# Fitting a minibinder to a bacterial JAB1/MPN/MOV34 protein

A site that mixes nonpolar side chains with acidic ones poses a chemical problem. A binder gains by covering the nonpolar surface, but it also strips water from nearby polar groups, which then need new partners. The target here, a bacterial JAB1/MPN/MOV34 metalloenzyme domain-containing protein, presents such a site, spread over helix, strand and loops.

Target sequence: MFQLTRDVYAQMVGAALDAYPLEFCGLAAGPTAVGGGPGSVGRVFYPCRNDAESARVYTINAHDYMRAEADADDHDWEINCVVHSHTHSEPYPSPTDVSAAISPDWHYVIVSLKREAPEVRSYRIVDGEIVAEPLAIV

Starting minibinder, 81 residues: VTPRELRESKEYLKELRQKFAELIKFLDEEKDFEKRKKAAKDFQDAYESLYNKAKDQHIKNRIKRVNIAFENLAKGKGLIQ

All structures and binding outcomes described here are computational estimates, and none has been measured.

At the start, the binder's helix 1 rests F20 and I24 on a patch formed by target A62, H63 and M66, while binder R17 pairs with target E69 and D73. On binder helix 3, R62 reaches the same acids, H58 meets target E78 and D105, and R65 and I68 lie against the target loop around I102. Each trial alters the working design, meaning the best variant so far, and is compared with it.

## Helix 3 along the target's helix and loop

Trial 1 makes the binder substitution L73D, and the variant's affinity is estimated to be close to that of the working design. The leucine only grazes target A62, and the aspartate packs against the same alanine. Such a marginal contact may leave little to gain or lose. L73 stays.

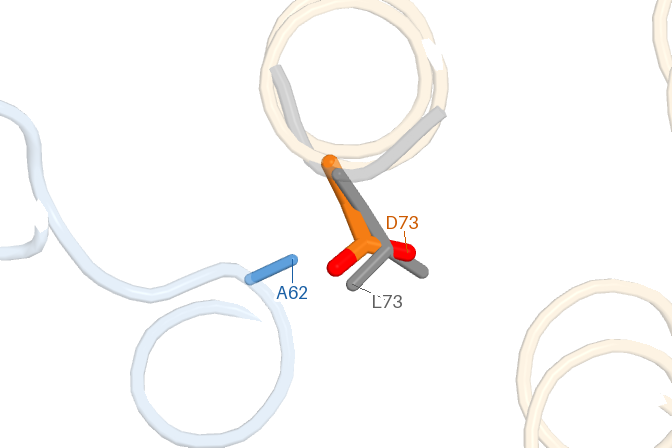
Binder substitution L73D beside target A62, with the old side chain in gray, the new one in orange and the target in blue. Here and below, any dashes link polar atoms that lie close in one sampled model; only those that persist from model to model count as bonds in the text.

Trial 2 tests R62H, after which predicted affinity is reduced. The arginine forms salt bridges with target E69 and D73, whereas the histidine variant cannot be placed with confidence. Histidine is shorter and mostly neutral, so it plausibly lacks the reach and charge to pair with the acids. R62 is retained.

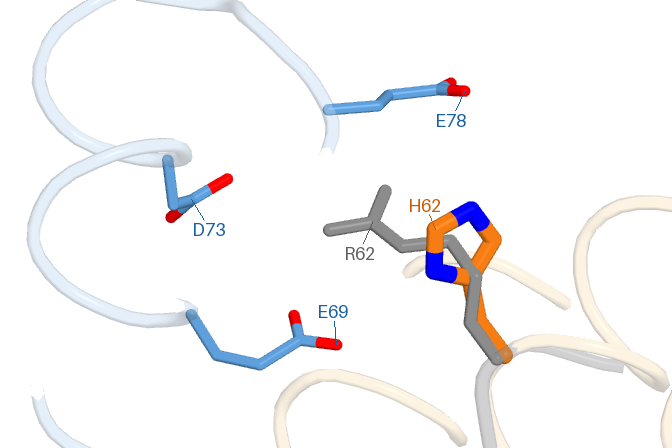
Binder substitution R62H with target E69, D73 and E78.

In trial 3, R65D seems to help binding in the model. The arginine lies against target I102, S103 and W106 and hydrogen-bonds to S103, while the aspartate keeps only the packing and hydrogen bond with S103. The binder also shifts. Its D28 gains a hydrogen bond to target H63, its I24 reaches target A62, and its F20 moves from target A62 to Y65. Salt bridges from binder R17 to target D73 and from binder R62 to target E69 are lost. The smaller, acidic side chain may let the whole binder settle more favorably, and D65 enters the working design.

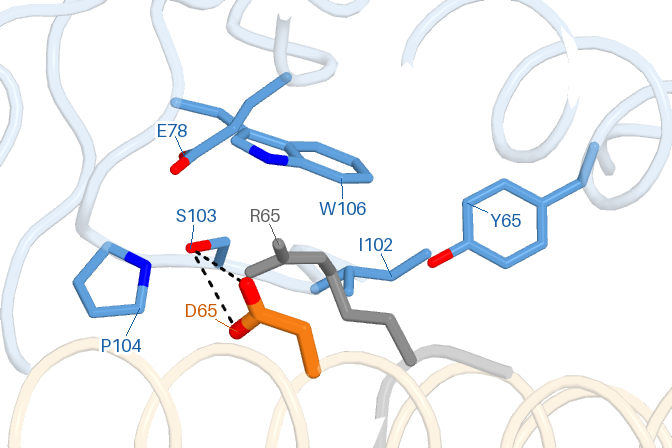
Binder substitution R65D among target Y65, E78, I102, S103, P104 and W106.

## Contacts at target H63, E78 and the I102 loop

Trial 4 places D28S on helix 1, and estimated affinity is lower than that of the working design. Serine loses the aspartate's hydrogen bond to target H63 and finds no lasting partner, probably because it is too short. Binder H58 picks up packing against target E78, which apparently does not compensate. D28 stays.

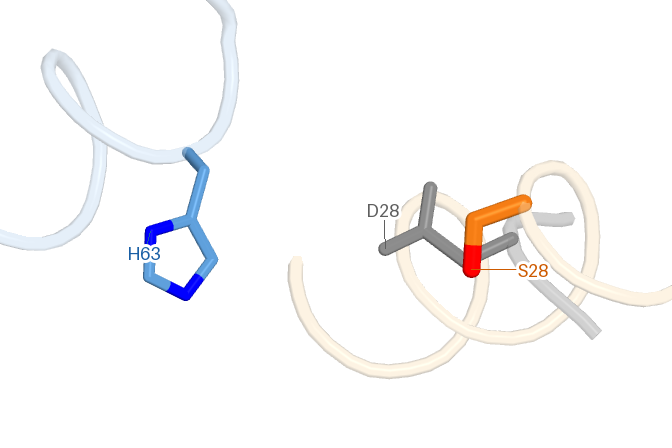
Binder substitution D28S beside target H63.

After H58Y in trial 5, predicted affinity is greatly reduced. The histidine, on helix 3, hydrogen-bonds to E78 on a target strand, and the tyrosine variant has no reliable docked position. Tyrosine can also donate a hydrogen bond, but its hydroxyl lies farther from the backbone and its larger ring may not fit. H58 is kept.

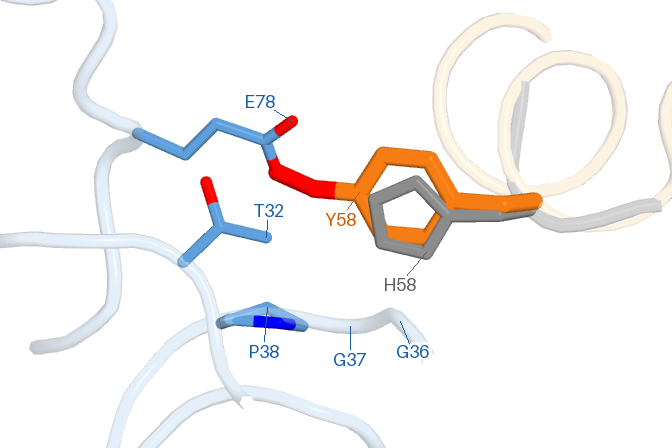
Binder substitution H58Y with target T32, G36, G37, P38 and E78.

Trial 6 trims helix 3 with I68V, which appears to help predicted binding. Isoleucine and valine both pack against target I102, so the contacts do not explain the gain. Valine keeps the branched, nonpolar shape with one carbon fewer, and V68 is carried forward.

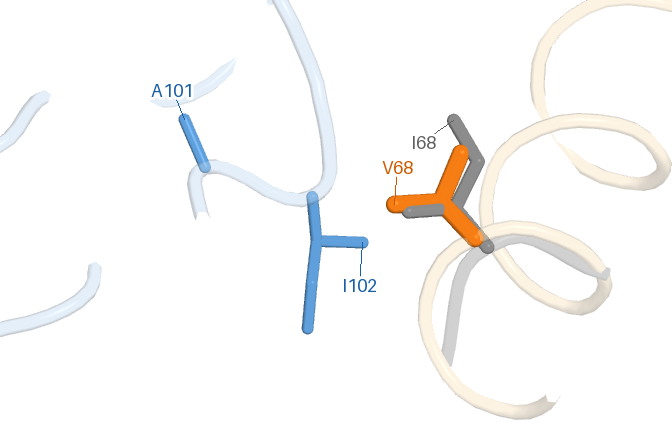
Binder substitution I68V beside target A101 and I102.

Trial 7 introduces N61K on binder helix 3, and affinity is estimated to fall below that of the working design. The asparagine scarcely reaches target D105, while the lysine forms a salt bridge with it. However, binder R62, which by now pairs with that aspartate, loses its own bridge. On helix 1, R17 gains contacts with target E69 and D73, and F20 trades target Y65 for A62. The lysine may simply displace a better partner, which shows why a new salt bridge must be judged with its neighbors. Binder N61 remains.

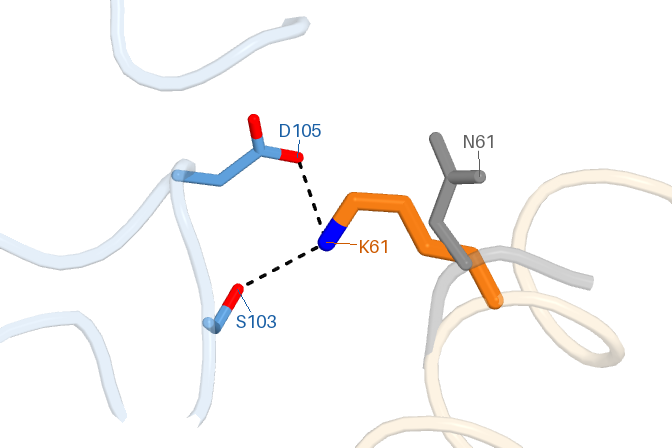
Binder substitution N61K with target S103 and D105.

## Helix 1 against the target helix

Trial 8 makes I24L, and predicted affinity is greatly improved. Both isomers pack against target A62 and H63. Elsewhere, binder R17 gains packing with target E69 and binder A69 with target I102, while binder F20 leaves target Y65. Leucine branches farther from the backbone and generally suits helices better, so it may seat the binder more comfortably on the same patch. L24 joins the working design.

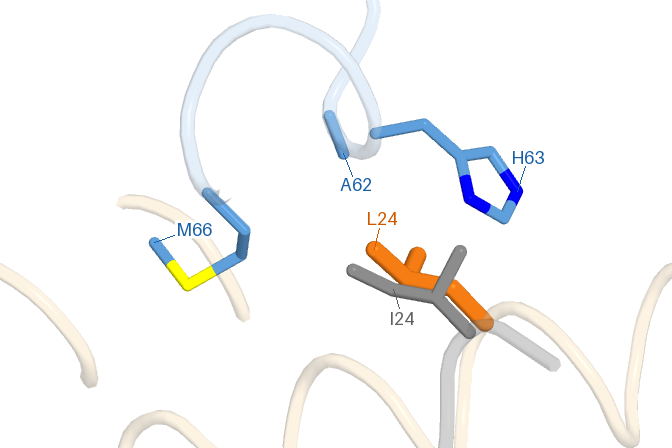
Binder substitution I24L with target A62, H63 and M66.

In trial 9, D28Y seems to hurt modelled binding severely. The hydrogen bond to target H63 disappears, the tyrosine makes no stable contact, and binder A69 loses touch with target I102. Since both a small and a large replacement fare worse, the carboxylate's bond to the histidine is probably what counts. D28 is retained.

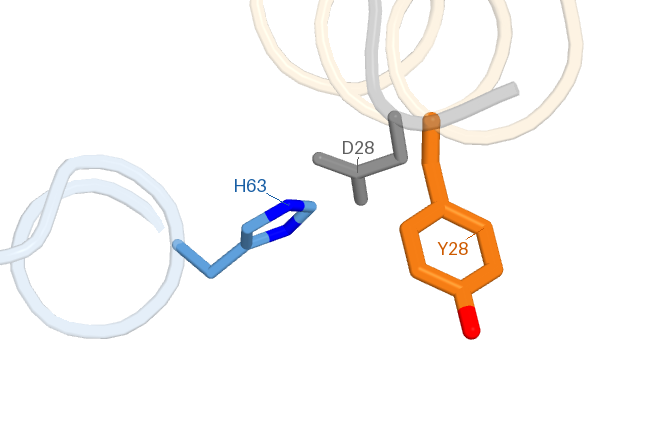
Binder substitution D28Y beside target H63.

Trial 10 combines R17K, L24H and D28N, and estimated affinity is far lower than that of the working design. Beforehand, binder R17 engages target M66 and E69, binder L24 covers target A62 and H63, and binder D28 bonds to target H63. Afterward, no trustworthy arrangement of the complex emerges. A polar ring at a packing position and the loss of the carboxylate are both plausible causes, but their effects cannot be separated. None of the substitutions is adopted.

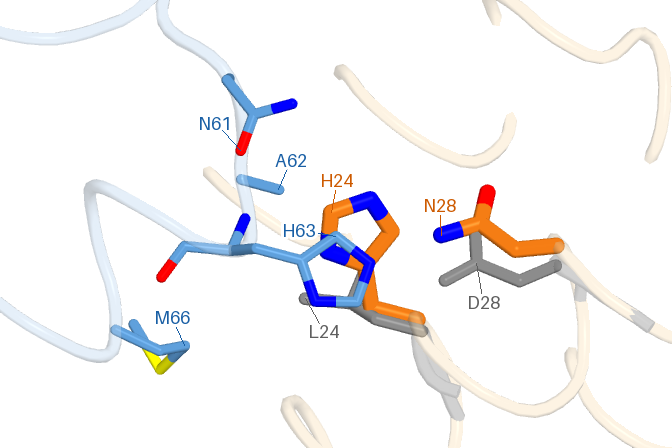
Binder substitutions L24H and D28N, laid onto the earlier design's pose, with target N61, A62, H63 and M66.

## Around target S103 and H63

Trial 11 restores the starting residue with D65R, and computed affinity is sharply reduced. The arginine keeps a hydrogen bond to target S103 and again spreads over target I102 and W106. The binder shifts, regaining salt bridges to target E69 and D73, but its D28 lets go of target H63, and its R62 loses a hydrogen bond to target S103 and packing with target D105. As in trial 3, the placement of the whole binder seems to matter more than the reach of this side chain. D65 stays.

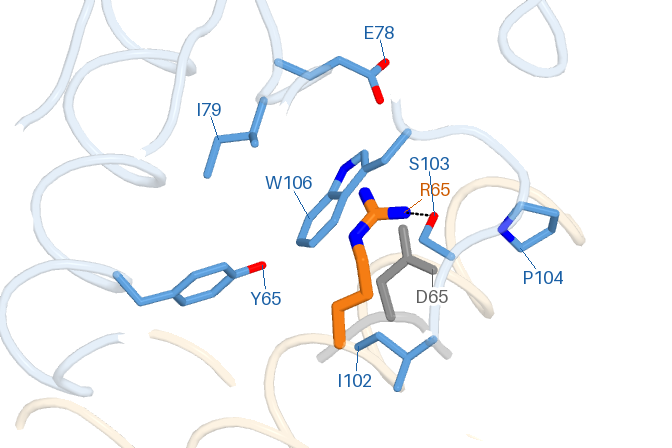
Binder substitution D65R among target Y65, E78, I102, S103 and W106.

Trial 12 tries L24Y, which appears to hurt predicted binding. Tyrosine preserves the leucine's packing against target A62 and H63 and adds hydrogen bonds to target D51 and N61. Binder D28, though, loses its bond to target H63. The added bonds may not repay that loss and the cost of removing water from the hydroxyl. L24 is kept.

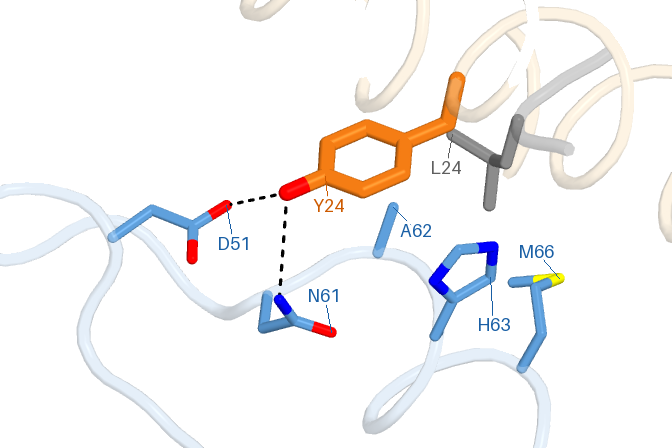
Binder substitution L24Y with target D51, N61, A62, H63 and M66.

Trial 13 brings R62V, D65K and N72H together on helix 3, and affinity is estimated to be far below that of the working design. The original residues form a polar network: binder R62 engages target S103 and D105, binder D65 bonds to target S103, and binder N72 bonds to the backbone of target A100. The variant cannot be docked confidently, perhaps because that network is dismantled, though no single substitution can be blamed. The working design is unchanged.

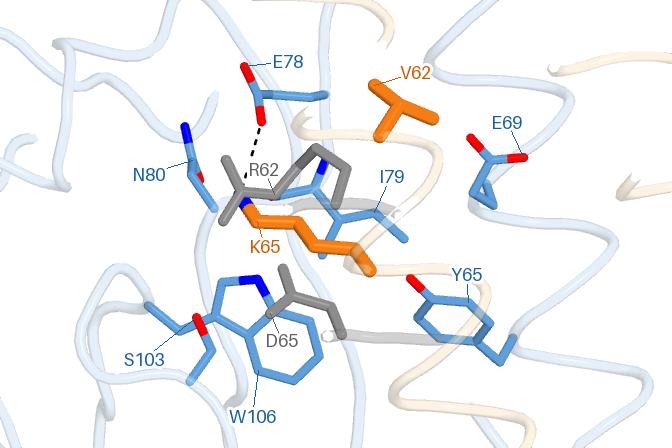
Binder substitutions D65K and R62V among target Y65, E69, E78, S103 and W106.

With D65H in trial 14, predicted affinity is greatly reduced. Histidine packs against target I102, S103 and W106, as arginine does, but lacks the aspartate's hydrogen bond. The binder shifts and gains some contacts elsewhere, while its R62 loses hold of target S103 and D105. A larger side chain without negative charge again seems to unsettle this neighboring arginine. D65 remains.

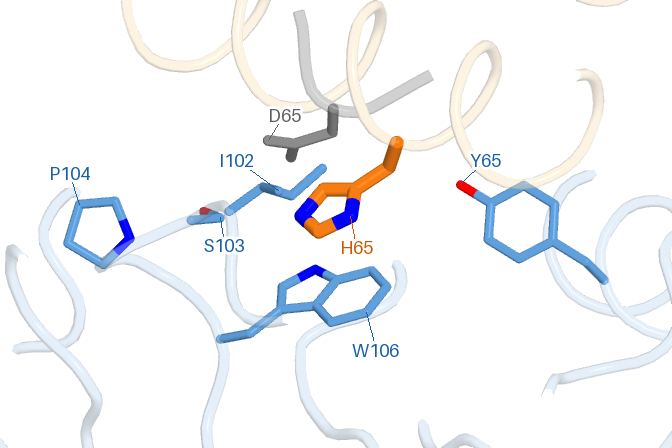
Binder substitution D65H with target Y65, I102, S103, P104 and W106.

## Around target Y65 and M66

In trial 15, F20I on helix 1 seems to hurt binding badly in the model. Both side chains touch target M66, but binder R17 loses its packing against that methionine. The contacts change little for so large an effect. A broad aromatic ring may cover methionine better than a short, branched chain can. F20 stays.

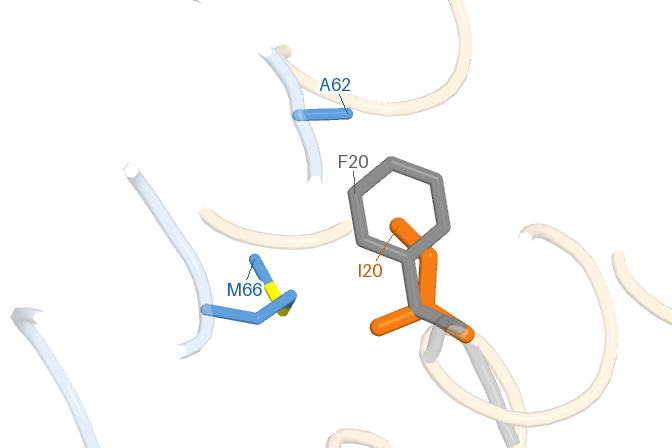
Binder substitution F20I beside target A62 and M66.

Trial 16 makes A69L on helix 3, and estimated affinity is lower than that of the working design. Leucine meets the same target residues as alanine, Y65 and I102, while binder H58 loses its hydrogen bond to target E78. Leucine's particular shape may nudge the helix without winning a new partner. The substitution is not kept.

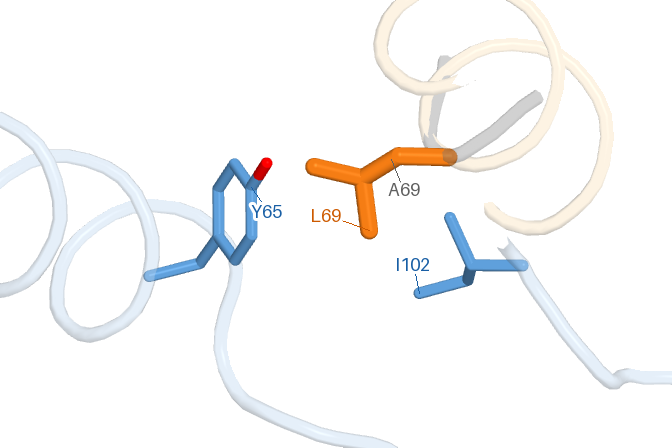
Binder substitution A69L with target Y65 and I102.

Trial 17 combines R17K, K64N and A69I, and predicted affinity is improved. Binder K17 keeps the arginine's packing with target M66 and salt bridge to target E69, and adds a bridge to target D73. Binder position 64 has no persistent target contact before or after. Binder I69 reaches target A62 as well as Y65 and I102. Binder L24 and L73 gain packing with target M66 and A62, respectively, while binder D65 loses packing with target S103 and binder N72 loses its bond to the target backbone. Fuller nonpolar coverage may explain the gain, but no substitution can be credited alone. All three are carried forward.

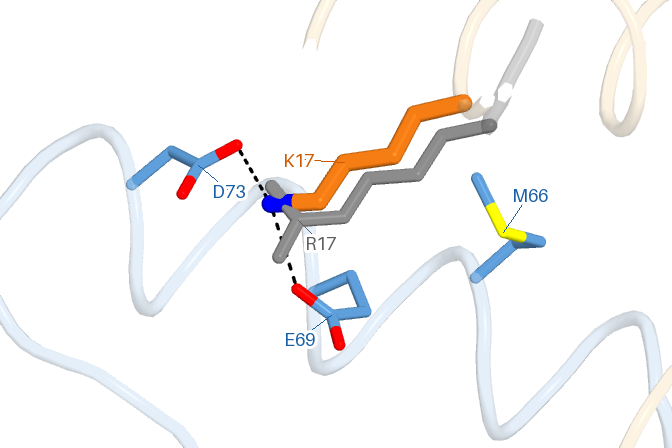
Binder substitution R17K with target M66, E69 and D73.

## The interface as a whole

The variant from trial 17 ranks best overall and is predicted to bind far better than the start. It carries R17K, I24L, K64N, R65D, I68V and A69I.

Final sequence: VTPRELRESKEYLKELKQKFAELLKFLDEEKDFEKRKKAAKDFQDAYESLYNKAKDQHIKNRINDVNVIFENLAKGKGLIQ

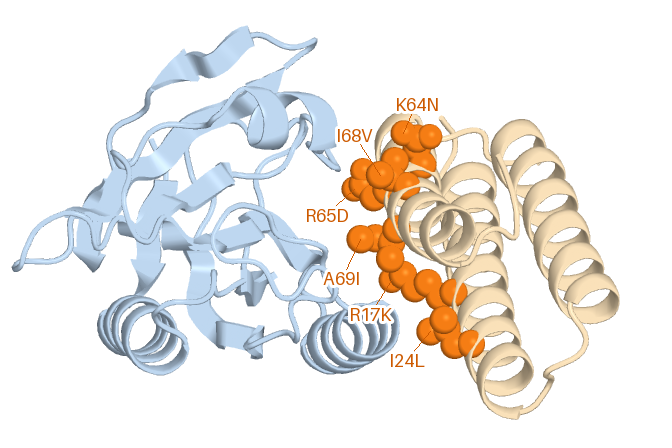
The final complex, with the target in pale blue, the binder in pale orange and side chains that differ from the start as orange spheres.

The predictions favor a nonpolar center with closely matched shapes. On the binder, this means an aromatic F20 and a leucine at 24 over the target's A62, H63 and M66 patch, and a compact V68 against target I102. Binder I69 spans both regions, although it is supported only in combination with other substitutions.

Around that center, the favored binder has aspartates at 28 and 65 to hydrogen-bond with target H63 and S103, a histidine at 58 for target E78, an arginine at 62 for target S103 and D105, and a positive side chain at 17 for target E69 and D73.

The predictions disfavor tyrosine at binder positions 24, 28 and 58, isoleucine at 20, leucine at 69, and arginine or histidine at 65. They also argue against giving up the carboxylate at binder position 28, and against adding a polar contact, as lysine at 61 does, at the expense of one already in place.